The target is an acyl carrier protein from Paenibacillus.

Target sequence: MTNEIEKQFIDMLHKELPGIEIEISMETNLIQAGVNSISFIKLVILIENEFNISFDEERLDISYFPTIKDIVGYIESELNKNNSLEKKNG

Starting minibinder: SRRMRKRMGALRDLPELLKQGYSLEQIAEVFRRKKAKADPESKELYQILLVELAEEIAVERAAAGNQ

In silico complex, binder last:
């Protein structure tokens, strides 16, 4: 389930950010890896394009995503919302 | 909160500019102009973003050429 999204996310990072020298895992801490508010927004754009989702405005803050696991969980949550909205008509 | 809303407002401009193809150096110039016209609280927020932009520019330059 999340394993497929995790794999896609890691593959995206290697493709889009080829200078990554550390081993990336679900437990990787973004701030310790050198991600600041600016590089985080660059990452958000990559995620939105890769997964066809939109981050909520309030989620444009790295403090909501201490680790890769937190980002992957958010992506999964947004993908589930999009699927539910397509099937759920008022 | 008002403080969180102002921070989010300033950060919201960044994704749009990046999507339009602006470099981080060009975005820094945009934020300097916005900072000059901003109220004191917003000036502080833009200054923090400008510091982080400078850090990311340095990272990009190091990755592009390490001579």
């Amino acid at each position: 389930m999340t394993n497929e999204i995790e794999k896609q996310f890691i593959d995206m990072l290697h493709k889009e950010l080829p200078g990554i020298e550390i081993e990336i895992s679900m437990e990787t801490n973004l701030i310790q890896a050198g991600v600041n508010s600016i590089s985080f927004i660059k990452l958000v754009i990559l995620i939105e394009n890769e997964f066809n989702i939109s981050f909520d405005e309030e989620r444009l803050d790295i403090s909501y995503f201490p680790t890769i696991k937190d980002i992957v969980g958010y992506i999964e949550s947004e993908l589930n919302k999009n699927n539910s909205l397509e099937k759920k008509n008022g | 909160s008002r403080r969180m809303r102002k921070r989010m407002g300033a950060l919201r401009d960044l994704p749009e500019l990046l999507k339009q193809g602006y470099s981080l150096e060009q975005i820094a110039e945009v934020f300097r102009r916005k900072k000059a016209k901003a109220d004191p609280e917003s000036k502080e927020l833009y200054q923090i973003l400008l510091v982080e932009l400078a850090e990311e520019i340095a990272v990009e330059r190091a990755a592009a050429g390490n001579q």

All structures and binding effects described here are computed predictions rather than measurements made at the bench.

## Mutant 1: L14Y and L53I

With L14Y and L53I present, predicted binding is weaker than for the starting design, which remains the reference. Tyr14 on binder helix 1 keeps leucine's contacts with target Ile38 and Ile41 and adds a hydrogen bond to the Ile38 backbone. Position 53 on helix 3 still touches Ile38. However, binder Arg12 stops resting against target Glu57, and binder Leu24 loses Ile38. The new shapes may disturb the surrounding fit, but neither replacement can be blamed alone.

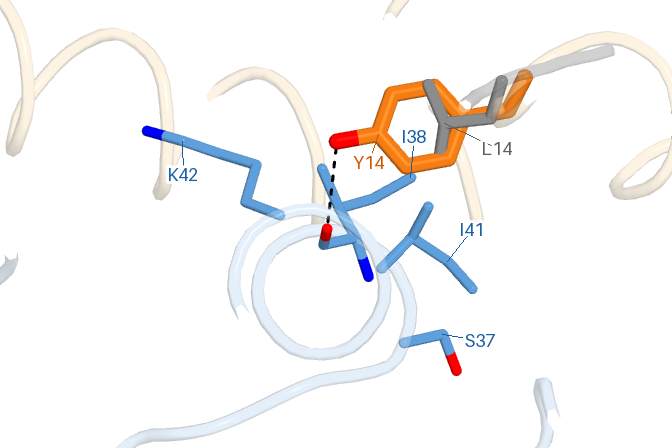
L14Y beside target Ile38 and Ile41, with the old side chain in gray, the new one in orange and target residues in blue. Dashes in these pictures mark polar contacts in a single prediction; the description keeps to bonds found in a majority of the models.

## Mutant 2: M8L and D13E

The call for M8L with D13E, both on helix 1, is that predicted binding goes up, so this becomes the reference. Met8 touches target Glu58 and Asp61, while Leu8 touches only Glu58. Binder Leu11 picks up Asp61, and binder Glu52 gains a hydrogen bond to the backbone of target Ser37. Position 13 has no lasting target contact in either form. That makes Leu8 the tempting explanation, but the gain belongs to the pair.

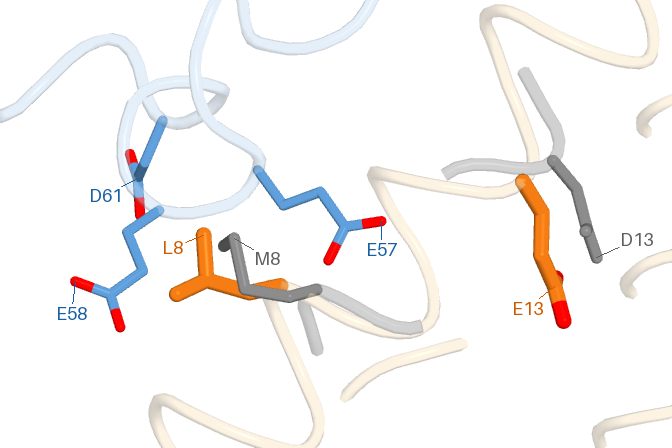
M8L and D13E, shown with target Glu57, Glu58 and Asp61.

## Mutant 3: L18F

Per the model, L18F probably leaves affinity about the same, and the reference keeps Leu18. This helix 1 leucine lies against target Ile45, and phenylalanine also reaches target Ile41 and Lys42. Elsewhere, binder Glu56 gains target Asn36 while binder Leu14 loses Ile38, so gains and losses may cancel.

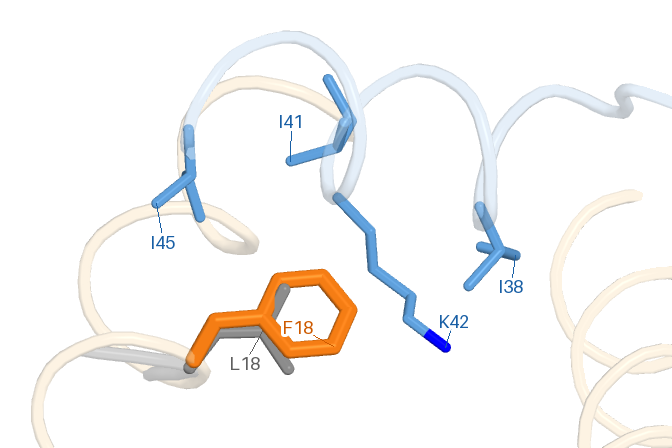
L18F with target Ile38, Ile41, Lys42 and Ile45.

## Mutant 4: P15I and L18Q

Once P15I and L18Q are introduced on helix 1, the modeled interaction weakens, and neither is kept. Pro15 touches target Ile41, whereas Ile15 also reaches Val44, Ile45 and Leu60. Gln18 still meets Ile45. Other contacts shuffle, with binder Leu14 losing target Ile38 and binder Glu52 losing its backbone hydrogen bond to Asn36. A polar amide against hydrophobic Ile45 is a plausible cost, though this mutant cannot separate the replacements.

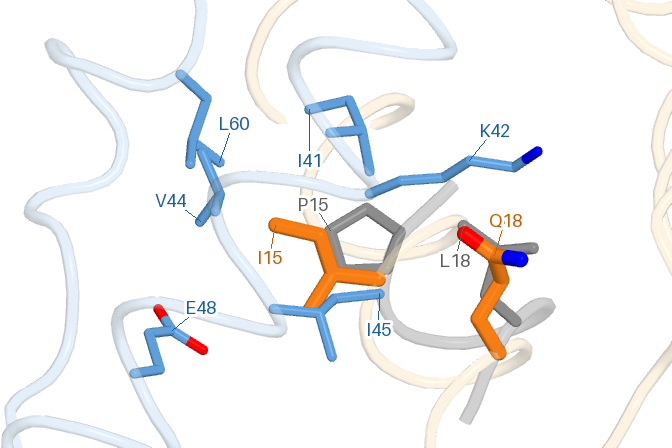
P15I and L18Q with target Ile41, Val44, Ile45 and Leu60.

## Mutant 5: R12L

Modeled next is R12L, which appears to impair binding, so Arg12 stays. From helix 1, the arginine lies against target Glu57 and forms a salt bridge with it. Leucine keeps the contact but cannot pair with the charge, which likely explains the drop. Binder Leu8 and Leu11 also lose target Glu58 and Asp61, respectively.

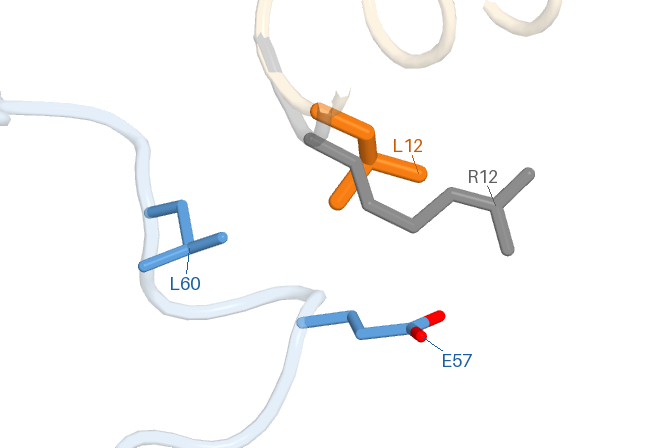
R12L with target Glu57 and Leu60.

## Mutant 6: R7H

In the presence of R7H, predicted binding is diminished, and the reference stands. Arg7 on helix 1 hydrogen-bonds to target Ser37 and forms a salt bridge with Asp61. Histidine only grazes them, probably because it is shorter and mostly uncharged.

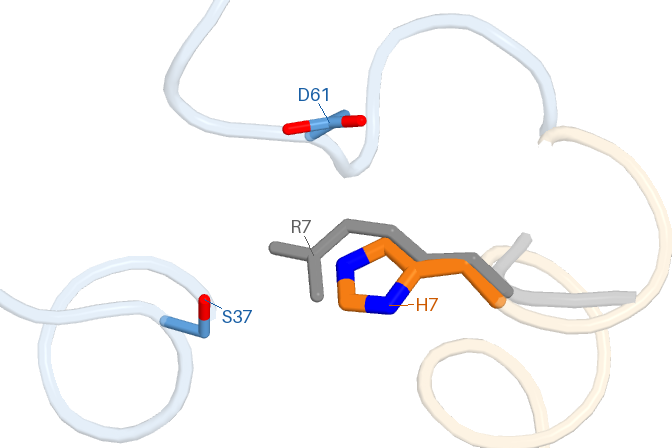
R7H with target Ser37 and Asp61.

## Mutant 7: R33A

For R33A, the computed call is that binding is essentially flat, and the replacement is not kept. Neither arginine nor alanine at this helix 2 position stays in touch with the target, which fits the lack of effect.

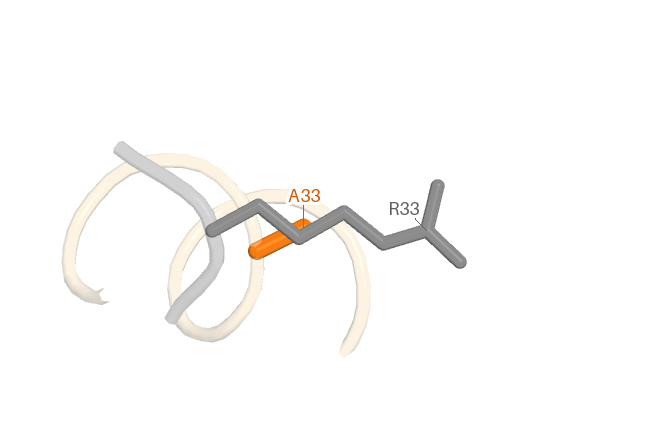
R33A, with no target residue near enough to draw.

## Mutant 8: E56Q

According to the model, E56Q probably lowers affinity, so Glu56 stays. Glutamine keeps this helix 3 position against target Ile38 and Ser39 but loses Lys42, salt bridge included. Binder Glu55 also loses its hydrogen bond to target Asn36, and binder Leu8 and Leu11 lose their contacts. Since glutamine is nearly the same size as glutamate, the missing charge is the likely cause.

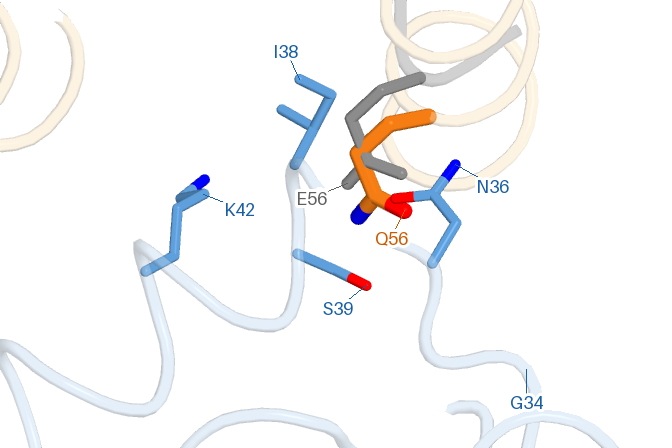
E56Q with target Asn36, Ile38, Ser39 and Lys42.

## Mutant 9: L8Y and E52H

Once L8Y and E52H go in, the predicted interaction weakens sharply, and both are dropped. In the reference, Leu8 touches target Glu58, while Glu52 on helix 3 hydrogen-bonds to target Asn36 and Ser37. The mutant cannot be placed reliably on the target, so its contacts are unknown. Disrupted hydrogen bonds, crowding by tyrosine or both could be responsible.

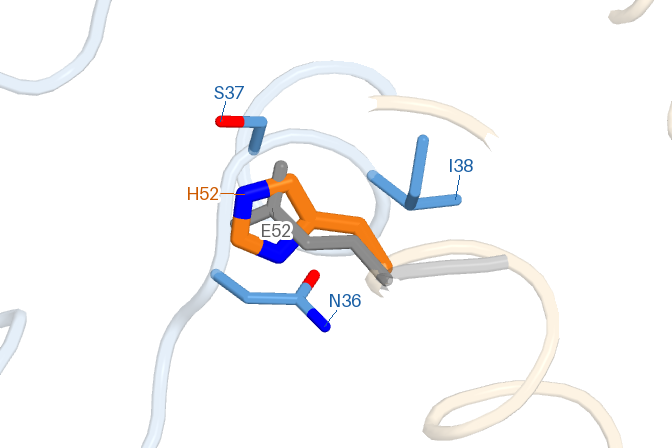
E52H, overlaid on the reference's pose, with target Asn36, Ser37 and Ile38.

## Mutant 10: R7G

Here the modeled replacement is R7G, which appears to impair binding and is not kept. Glycine gives up arginine's links to target Ser37 and Asp61, and binder Leu8 loses target Glu58. Together with R7H, this suggests that the position needs both reach and positive charge.

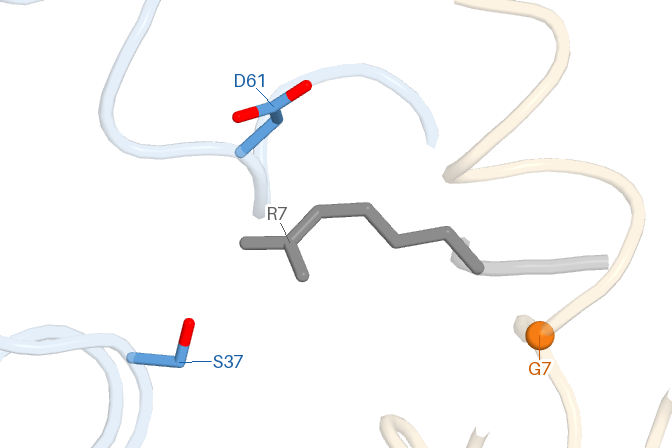
R7G with target Ser37 and Asp61.

## Mutant 11: E56D

With E56D in place, predicted binding is greatly diminished, and the reference is unchanged. Glu56 lies along target Ile38 and Ser39 and pairs with Lys42, but the aspartate version yields no trustworthy bound structure. Aspartate keeps the charge and is one methylene shorter, so length seems to matter here as well as charge.

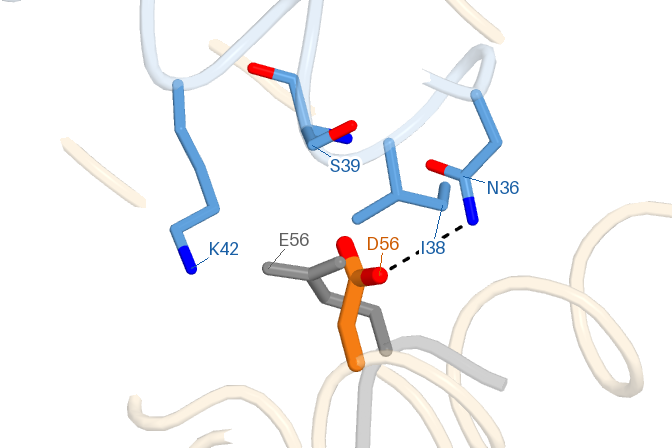
E56D with target Asn36, Ile38, Ser39 and Lys42.

## Mutant 12: E41I

The call for E41I is that computed binding is up, and it joins M8L and D13E in the reference. Binder position 41, on helix 3, has no persistent target contact as either glutamate or isoleucine, so the contacts do not explain the gain. An effect on the binder's own fold is possible.

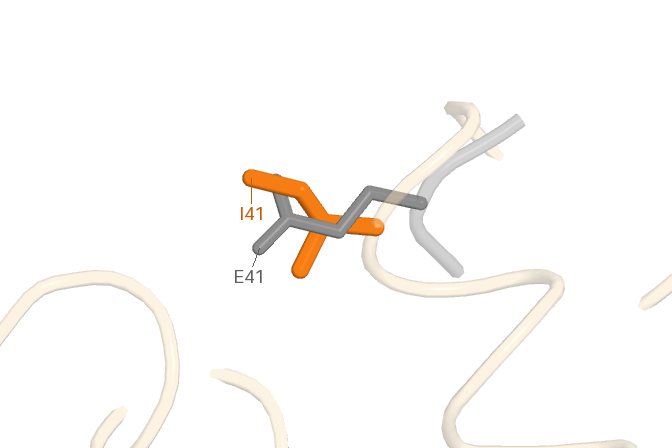
E41I, with no target residue close enough to show.

## Mutant 13: L8K

Per the model, L8K probably lowers affinity, so Leu8 stays. Lysine keeps the contact with target Glu58 and even adds a salt bridge to it, but binder Arg7 no longer sits snugly against target Asp61. An exposed ion pair may be worth less than the fit that leucine allows.

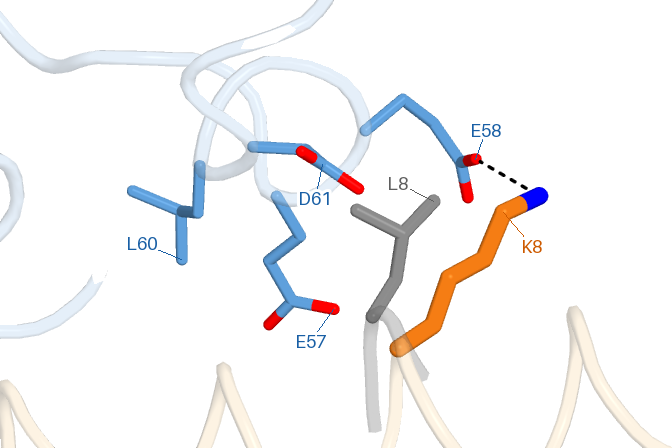
L8K with target Glu57, Glu58, Leu60 and Asp61.

## Mutant 14: L18E

Once L18E is introduced, the modeled interaction weakens severely, and Leu18 is retained. Leucine rests on target Ile45, whereas the glutamate mutant has no dependable binding geometry. Burying a charge against that hydrophobic surface is the likely problem. This fits the tolerance for phenylalanine and the decline of the mutant containing Gln18.

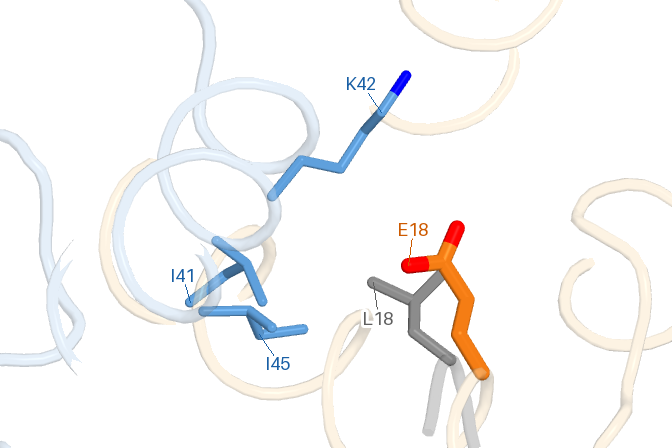
L18E, overlaid on the reference's pose, with target Ile41, Lys42 and Ile45.

## Mutant 15: R33E

What is modeled here is R33E, which appears to leave binding about the same and is not carried forward. Position 33 again makes no sustained target contact, and reversing its charge seems to matter as little as removing it.

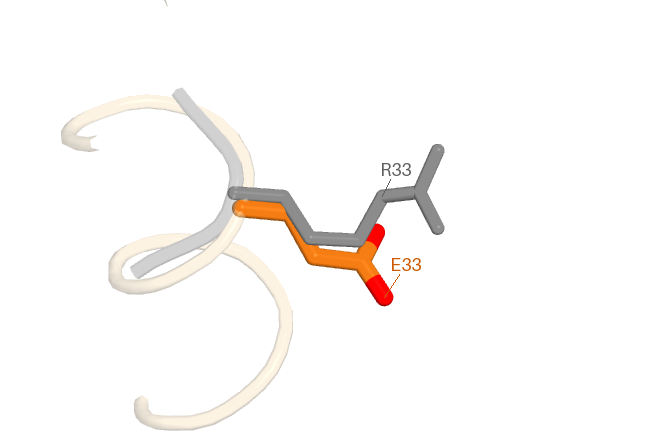
R33E, with no target residue within drawing range.

## Mutant 16: P15K

In the presence of P15K, predicted binding is greatly enhanced, making this the new reference. Pro15 touches target Ile41 and Ile45. Lys15 keeps both, reaches Leu60 and forms a salt bridge with Glu48, which binder Lys19 gives up. Binder Leu11 and Leu18 gain target Ile41, and binder Glu52 gains Ile38.

Lysine seems to suit this site because its hydrocarbon stem can cover the hydrophobic patch while its charged tip reaches the acid. Removing proline may also relax helix 1.

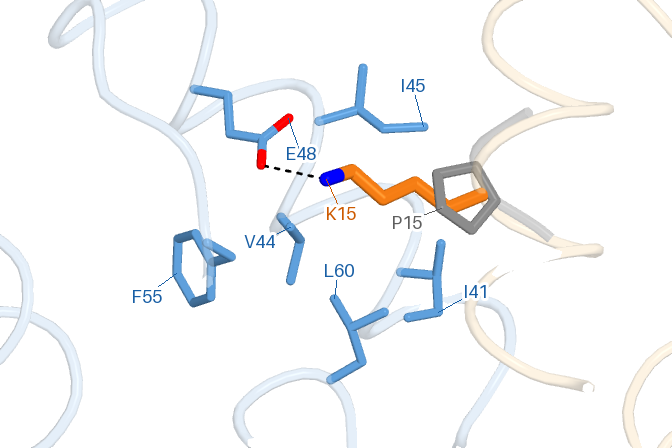
P15K with target Ile41, Ile45, Glu48 and Leu60.

## What the target wants

The best design overall carries M8L, D13E, P15K and E41I, and is predicted to bind far better than the start, with a confidently modeled interface.

Final sequence: SRRMRKRLGALRELKELLKQGYSLEQIAEVFRRKKAKADPISKELYQILLVELAEEIAVERAAAGNQ

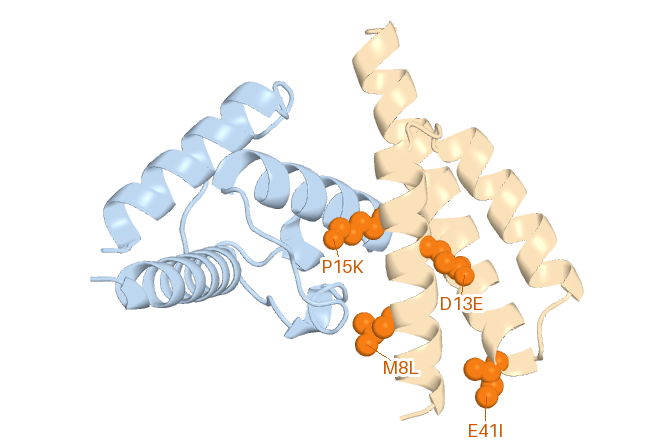
The whole final complex, with the target in pale blue, the binder in pale orange and side chains that differ from the start as orange spheres.

The predictions favor a hydrophobic center bordered by matched charges. Binder leucines 11, 14, 18, 24 and 53 cover the surface formed by target Ile38, Ile41, Ile45 and Leu60, and lysine at position 15 extends that cover while pairing with target Glu48. Facing the target's acidic loop, arginines are preferred at positions 7 and 12, for Asp61 and Glu57, with leucine at position 8. On helix 3, position 56 favors a full-length glutamate for target Lys42, which binder Glu60 also engages, while binder Glu52 and Glu55 supply hydrogen bonds around target Asn36 and Ser37. Away from the interface, binder position 41 favors isoleucine over glutamate, and position 33 is tolerant.

The predictions argue against an acid at position 18 and against shortening or neutralizing the side chains at 7, 12 and 56. They also caution against judging a replacement by its added contacts alone, since a new hydrogen bond or salt bridge can come with losses at neighboring residues.